Side-chain edits in a minibinder against Hcp

The surface of Hcp that this binder covered in the models was made up of several strands, their neighbouring loops and a short stretch of helix. Hcp is the tube protein of the bacterial type VI secretion system.

Target sequence: MSICDGASASELLVEYSDDPSLTWNSVSHTWVDVSGVNGMLDVTGGDKEAAMKRTFGGGVKAGVTGPGLQNVVLDVLFENDANSFLEFLTDTWDGTVDKCYFIRWSFNNGASGALRRTAKVVLLTNPHPGGDANSAEPVSKQLTHVVDGIINRDAVP

Starting binder sequence: SEMPMRMLEFIMLLSEIMMRQMERYMEEQGEESEEIREMFMRQMMEQFQEQADNDPDFQAGFEMFLELLNQ

Co-folded model of the target and the binder:
Amino acid sequence: MSICDGASASELLVEYSDDPSLTWNSVSHTWVDVSGVNGMLDVTGGDKEAAMKRTFGGGVKAGVTGPGLQNVVLDVLFENDANSFLEFLTDTWDGTVDKCYFIRWSFNNGASGALRRTAKVVLLTNPHPGGDANSAEPVSKQLTHVVDGIINRDAVP
Amino acid sequence: SEMPMRMLEFIMLLSEIMMRQMERYMEEQGEESEEIREMFMRQMMEQFQEQADNDPDFQAGFEMFLELLNQ
């Protein structure tokens, strides 16, 4: 990647697969492009924390307690369509399909060779749209997902 | 119809996932400590409380979850 070609959020390809029984890199996944309804993808948590312990000698020891829990946060736009991404998320939340699913995101809009991440996730945030009927703002919701396992890395073939 | 129980089951699933993350972390560091367990549990409870503050159905399930932990 050249300095001039740095990645940006506007160039992110975001996809999902609703088959949590497959391994993350299975060729059997059917990936659905949801880039057009995701305004943001962020990875939060997993930061290591320092912990301080007082010792009997009167000193203080610093330690690293761990990276914390990892989440993937998506800002998902509401579409009035039974086949929308938000309706899929609502189905997983309501328990009509498996609660686990895969999210995959690729830099450079998924160009060949771009860095790519894949995570098995469980939706933590209630996706049912609510809101103020008097608001003029677009209907969207930030949906936090807990990562089950690790965030896997590869490159777009 | 049984939303609080479904939320309890969901919260239990989330807690299992988060515990697996904690166990992986301790294994990678080669260290098990009560301080690490307490910090992970605190982070988990804070995350659940934040969700409960924004979702009454989650709150109901979370209250049931807390009752189970206190037994």

The starting design, a helical minibinder of 71 residues, could not be placed on Hcp with confidence. Each trial edited the best design so far, called the template, and was compared with it. All the structures were predicted by computer, and every outcome was calculated from their interfaces, not measured.

Trial 1. Q47K, in the binder's second helix, was predicted to be neutral. The lysine added a positive charge but found no steady partner on Hcp. With no reliable starting pose, there were no earlier contacts to compare, and the starting design remained the template.

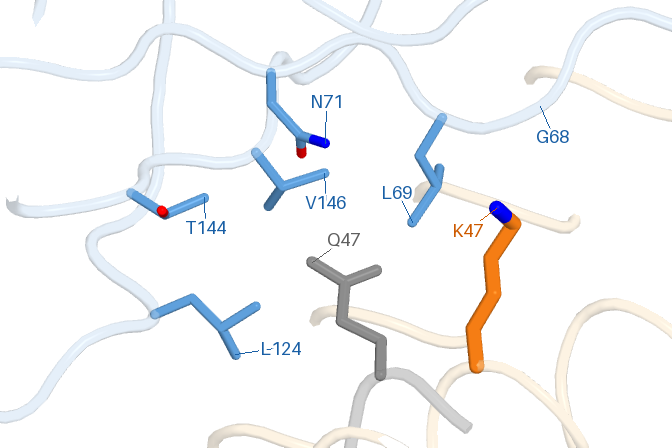
Q47K near Hcp Leu69, Asn71 and Leu124, with the old side chain in gray, the new one in orange and target residues in blue. In every panel, a dashed line is a polar contact in that particular model; the description keeps to bonds found in a majority of the models.

Trial 2. N54Q, further along helix 2, increased predicted affinity. The edit lengthened an amide side chain by one methylene, and the design now had a defined pose. Gln54 itself made no lasting contact with the target, so its contacts did not explain the gain. This variant became the template.

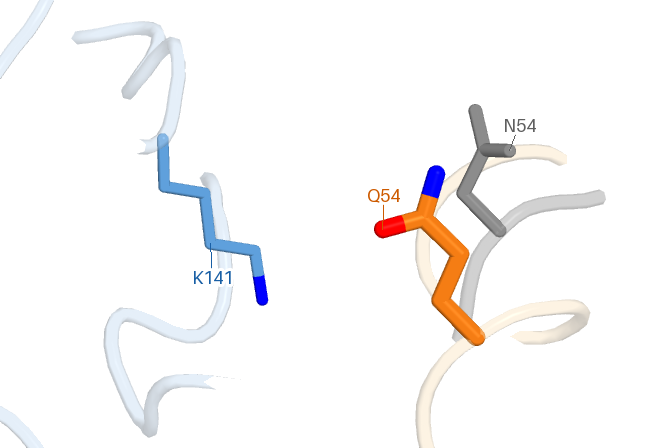
N54Q, shown with Hcp Lys141.

Trial 3. Q21M in helix 1 and F40S in helix 2 together gave a far poorer predicted binder. Gln21 had lain against Hcp Leu69 and Gln70 and hydrogen-bonded to the backbone of Gln70 and Val147, while Phe40 had covered Hcp Gly68 and Leu69. The variant could no longer be docked with confidence. Methionine lacks the amide for those bonds and serine lacks the ring's nonpolar surface, so either loss could have been responsible.

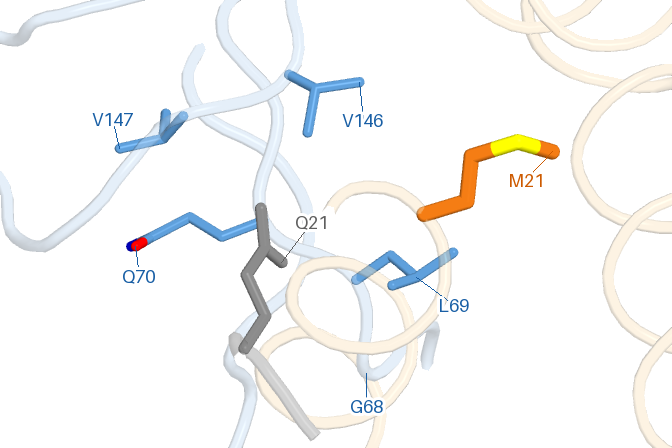
Q21M laid onto the template's pose, with Hcp Leu69, Gln70 and Val147.

Trial 4. F10L in helix 1 with F58W in helix 3 was predicted to be beneficial. Leu10 kept the phenylalanine's contacts with Hcp Trp93 and Lys99 but gave up Val122, which binder Leu13 now reached. Trp58 still rested on Hcp Leu124 and added a hydrogen bond to its backbone, something an indole NH can do and a phenyl ring cannot. Binder Arg6 also gained a bond to the Hcp Asp94 backbone, though a few contacts elsewhere lapsed, including Met18 of the binder on Hcp Val146. Neither edit could be credited alone, and both were carried forward.

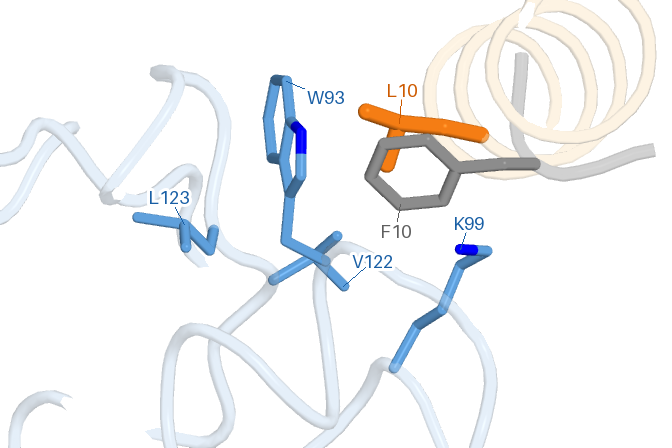
F10L among Hcp Trp93, Lys99 and Val122.

Trial 5. With M3R and L10R, predicted affinity increased greatly. Position 3, in the binder's N-terminal loop, had no steady hold on Hcp as either residue. Arg10 lay against Hcp Trp93 and Lys99 as leucine had, and also hydrogen-bonded to the backbone of Thr92 and Leu123. Arginine plausibly suited this spot because its aliphatic stem can pack while its guanidinium bridges separate carbonyls, although the two edits were not tested apart. The pose shifted, bringing binder Leu14 onto Hcp Leu124 and Met18 back onto Val146, and loosening some contacts around Hcp Gly66. This became the new template.

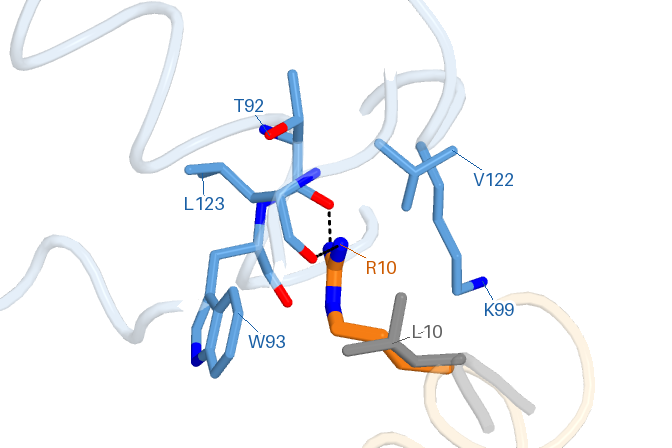
L10R with Hcp Thr92, Trp93, Lys99 and Leu123.

Trial 6. E28Y in helix 1 and Q43K in helix 2 were predicted to bind worse as a pair. Glu28 had formed a salt bridge with Hcp Lys48. Gln43 had packed along Hcp Gly68 and Leu69 and hydrogen-bonded to the backbone of Pro67 and Leu69. Neither replacement kept a stable contact, and the pose moved. Removing two polar anchors at once was the likely cost, and the template stayed unchanged.

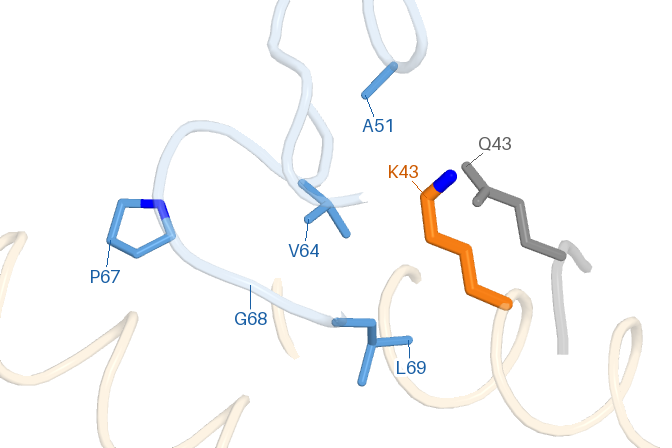
Q43K beside Hcp Pro67, Gly68 and Leu69.

Trial 7. E9R, in helix 1, was predicted to be deleterious. Glu9 had only grazed Hcp Lys99, and Arg9 merely brushed Thr96. So little contact changed that the cause may have been electrostatic, with a positive charge replacing a negative one near the target's lysine.

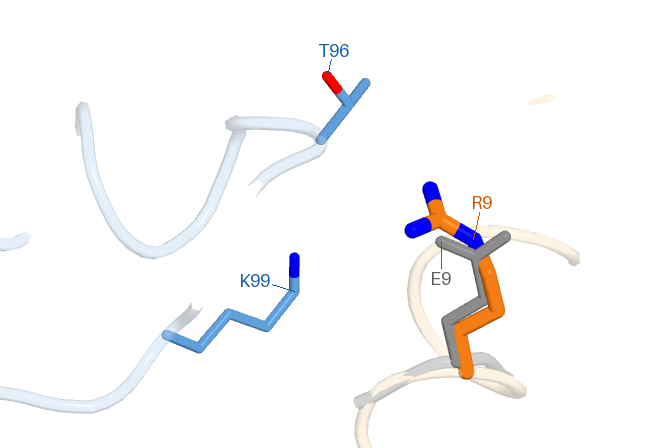
E9R with Hcp Thr96 and Lys99.

Trial 8. The combination of E31M and Q43R ranked worse. Position 31, in the loop after helix 1, stayed clear of the target. Arg43 still touched Hcp Leu69 but lost both of the glutamine's backbone hydrogen bonds, and binder Met39 came off Hcp Pro67. This pointed to position 43, where an amide can both donate and accept hydrogen bonds, whereas arginine and lysine side chains only donate.

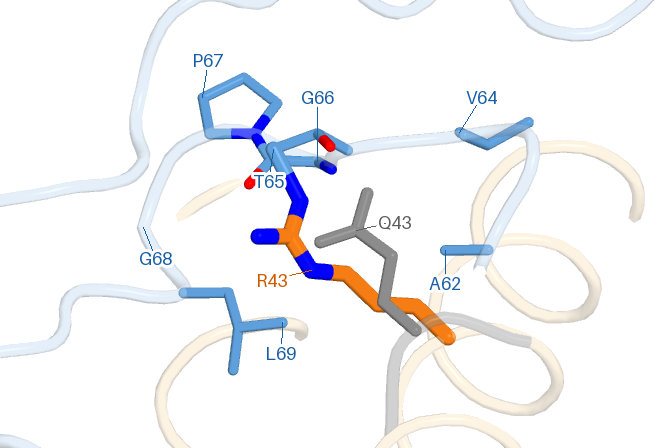
Q43R along the Hcp loop from Gly66 to Leu69.

Trial 9. R10K with L13I, both in helix 1, sharply decreased predicted affinity. Lys10 kept the charge and the contact with Hcp Trp93, but lost Lys99 and the bonds to the Thr92 and Leu123 backbone. The β-branched Ile13 still met Hcp Lys99 but no longer reached Val122. Both edits looked conservative, yet the result suggested that side-chain shape mattered here beyond charge or hydrophobicity.

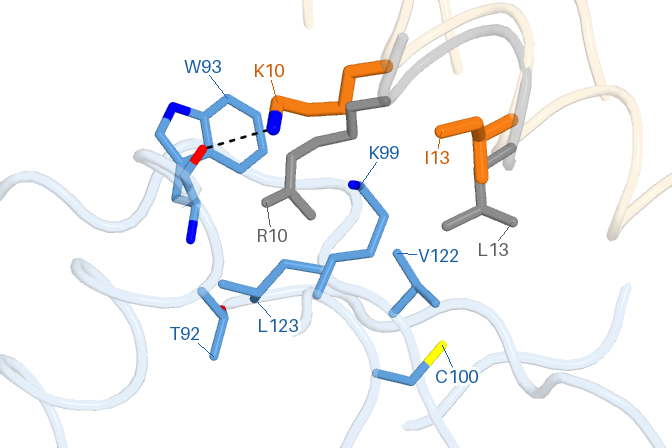
R10K and L13I with Hcp Thr92, Trp93, Lys99, Val122 and Leu123.

Trial 10. F40P and Q43R, both in helix 2, made a poorer predicted binder. Phe40 had spanned Hcp Pro67 and Leu69, whereas proline met only Gly68 and may also have strained the helix. Arg43 lost the glutamine's backbone bonds and just skimmed Hcp Glu49. In the shifted pose, binder Glu9 gained a salt bridge with Hcp Lys99, but Leu14, Met18 and Gln21 of the binder each lost a hydrophobic partner.

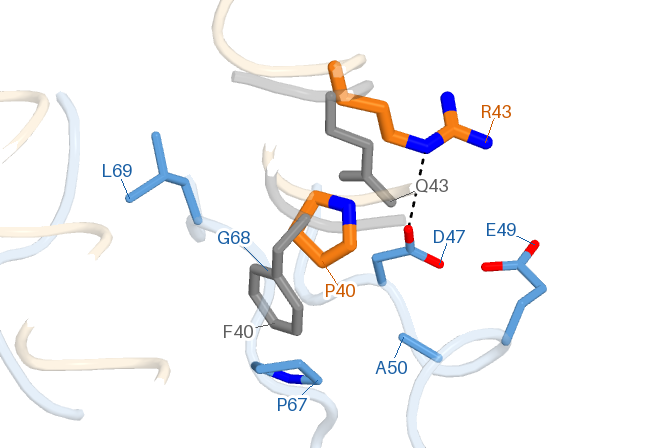
F40P and Q43R with Hcp Glu49, Pro67, Gly68 and Leu69.

Trial 11. F40R, on its own, was predicted to be strongly deleterious. Where the ring had sat firmly on Hcp Pro67 and Leu69, arginine made only glancing contact. Its neighbours in the binder suffered too: Met39 left Hcp Gly66 and Pro67, and Gln43 lost its bond to the Pro67 backbone. In keeping with the serine and proline variants, this suggested that a broad nonpolar side chain at 40 held helix 2 against the target loop.

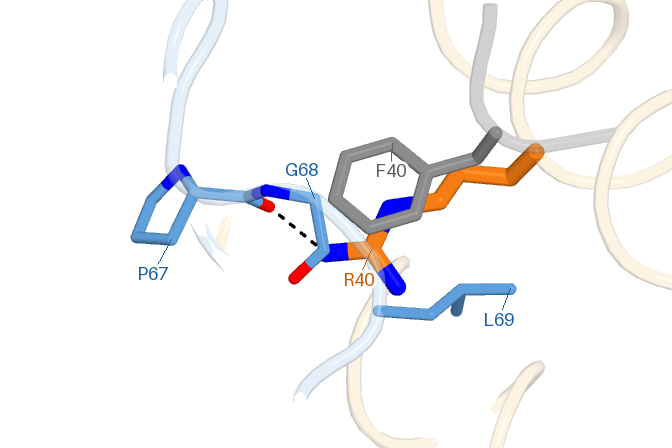
F40R facing Hcp Pro67, Gly68 and Leu69.

Trial 12. E9D together with E31H left predicted affinity about the same. Asp9 touched Hcp Lys99 as lightly as glutamate had, and His31 remained out of steady contact. Set beside E9R, this implied that charge mattered more than length at position 9. The template was retained.

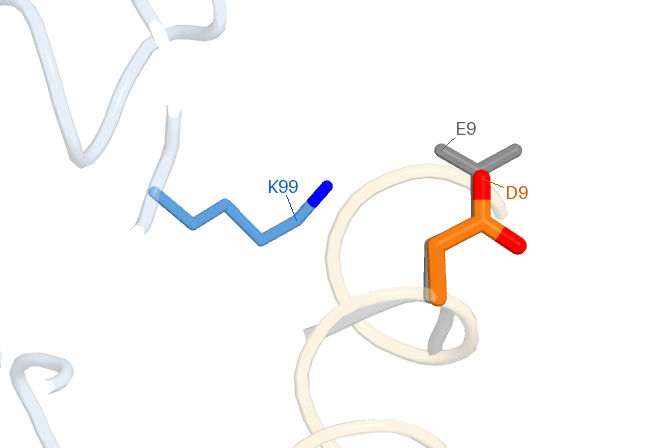
E9D next to Hcp Lys99.

Trial 13. M18Y in helix 1 with E35W in helix 2 was predicted to bind worse. Tyr18 preserved the methionine's packing on Hcp Leu69 and Val146 and added a hydrogen bond to Asn71. Trp35 reached Hcp Gly66, where glutamate had made no steady contact. These gains did not account for the outcome, a reminder that extra contacts need not improve a design.

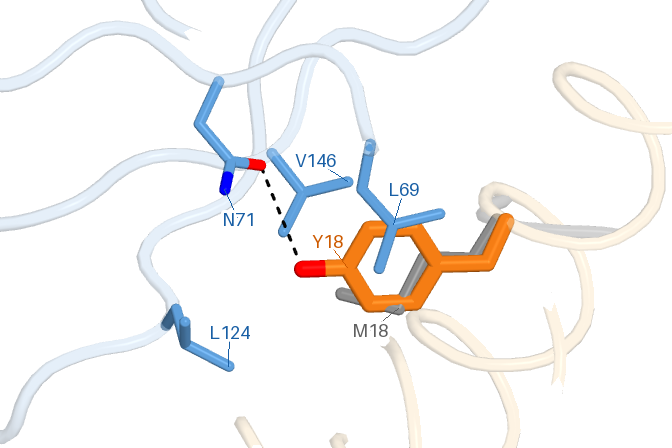
M18Y with Hcp Leu69, Asn71 and Val146.

Trial 14. The single edit L14E, in helix 1, ranked far worse. Leu14 had nestled among Hcp Val122, Leu124 and Val146, and with glutamate there the binder had no reliable pose. Burying a carboxylate against three aliphatic side chains would strip its water without supplying a partner, which probably explained the collapse.

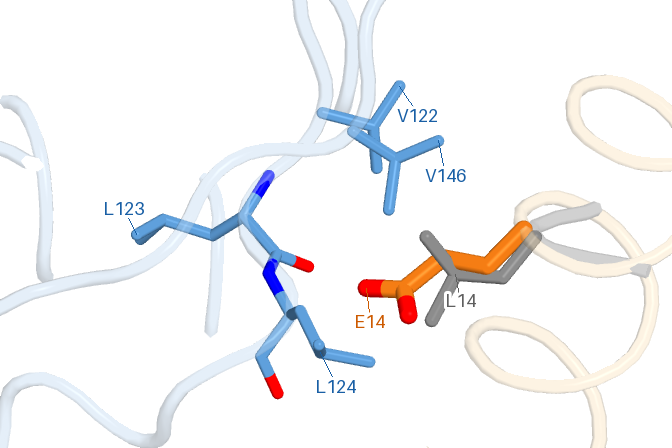
L14E laid onto the template's pose, with Hcp Val122, Leu124 and Val146.

Trial 15. R6T in helix 1 and I36M in helix 2 brought a large decrease in predicted affinity. Arg6 had hydrogen-bonded to the Hcp Asp94 backbone, but the short threonine held no contact. Met36 came within slight reach of Hcp Pro67, where isoleucine had had no steady partner. Binder Arg10 also traded its bonds to Hcp Thr92 and Leu123 for one to the Trp93 backbone, so Arg6 may have helped to keep it in position.

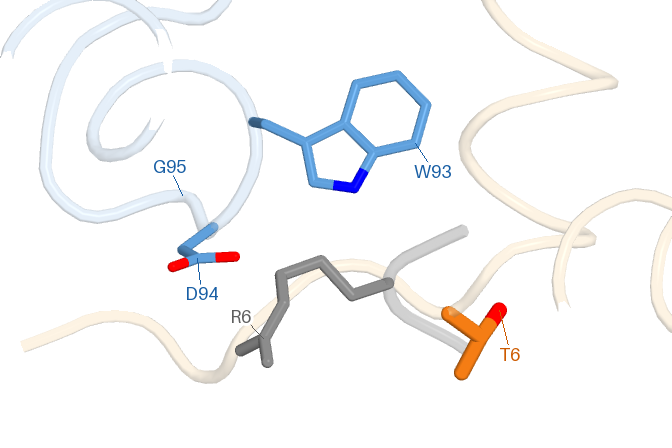
R6T near Hcp Trp93, Asp94 and Gly95.

Trial 16. E31Q was predicted to be neutral and was not adopted. Neither the acid nor the amide engaged Hcp steadily, consistent with a binder loop position lying outside the interface.

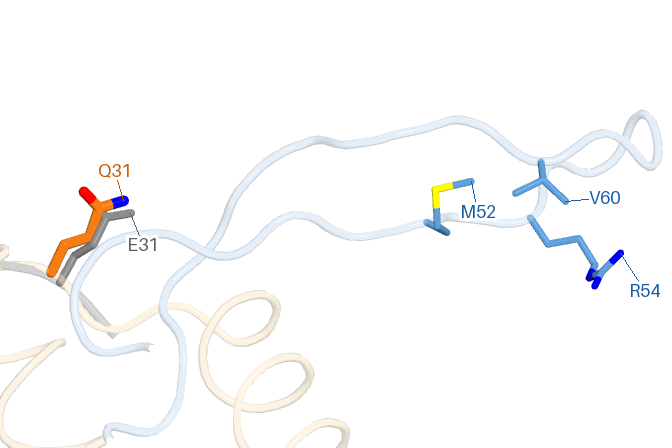
E31Q with Hcp Met52, Arg54 and Val60.

Trial 17. The helix 2 edits M39Y and Q47L ranked worse. Met39 had lain on Hcp Gly66 and Pro67, but tyrosine only brushed Asp47. In this template Gln47 hydrogen-bonded to Hcp Asn71, which a leucine side chain cannot do, and Leu47 only grazed Asn71 and Leu124. Between the two edits, binder Gln43 lost both its backbone bonds, suggesting that helix 2 had loosened along the loop.

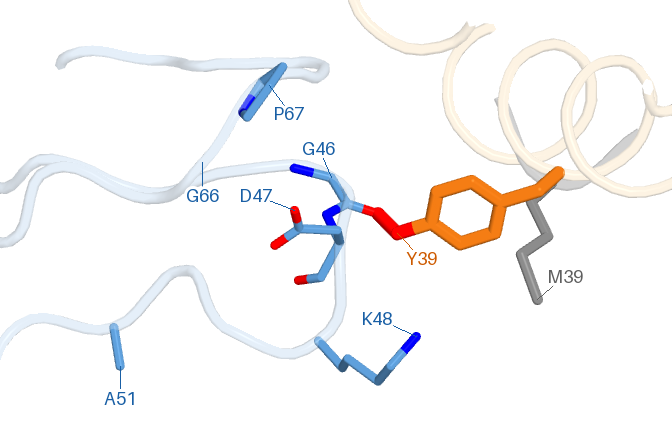
M39Y with Hcp Asp47, Gly66 and Pro67.

Trial 18. R10T with Y25V, both in helix 1, was predicted to bind far worse. Thr10 contacted and hydrogen-bonded to Hcp Lys99, but did not reach Trp93 or the backbone of Thr92 and Leu123. Val25 kept Hcp Pro67 and picked up Gly66, yet lost the tyrosine's contact with Lys48. Binder Gln21 also let go of Hcp Gln70. Either shortened side chain could have contributed, though the losses at position 10 echoed those with lysine.

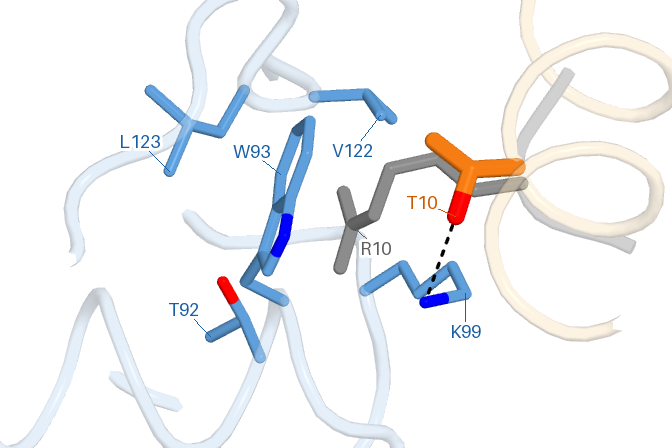
R10T with Hcp Thr92, Trp93, Lys99 and Leu123.

The best design overall was the template from trial 5, which differed from the start by M3R, F10R, N54Q and F58W. It ranked far better than the starting design, and its interface was predicted with confidence.

Final binder sequence: SERPMRMLERIMLLSEIMMRQMERYMEEQGEESEEIREMFMRQMMEQFQEQADQDPDWQAGFEMFLELLNQ

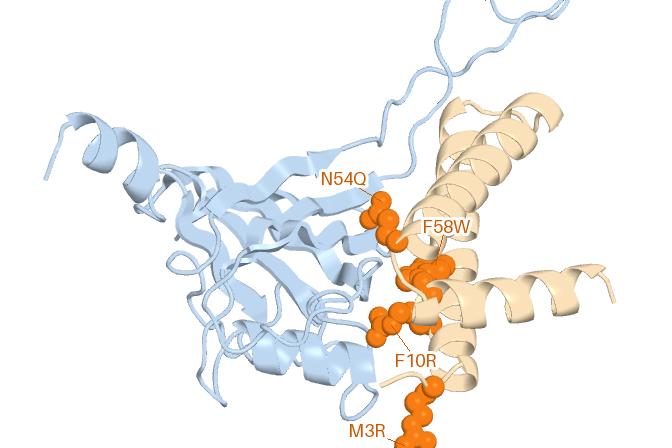
The final complex, with Hcp in pale blue, the binder in pale orange and the side chains that differ from the start as orange spheres.

Against this face of Hcp, the predictions favored a hydrophobic centre flanked by hydrogen bonds to the target backbone. The clearest requirements, from single edits, were nonpolar side chains at binder positions 14 and 40: leucine on Hcp Val122, Leu124 and Val146, and phenylalanine on Pro67 and Leu69. Binder Leu13, Ile17, Met18 and Met39 extended that packing, and Trp58 combined packing with a backbone bond at Hcp Leu124.

Paired edits supported arginines at binder positions 6 and 10, long enough to reach the backbone around Hcp Thr92, Asp94 and Leu123. They also supported glutamines at 21 and 43, bonding to the backbone from Hcp Pro67 to Gln70. At the rim, the models favored keeping binder Glu28 opposite Hcp Lys48 and an acid at position 9, while position 31 tolerated change. They disfavored charge at 14 or 40, a positive residue at 9 or 43, and shorter substitutes for the two arginines.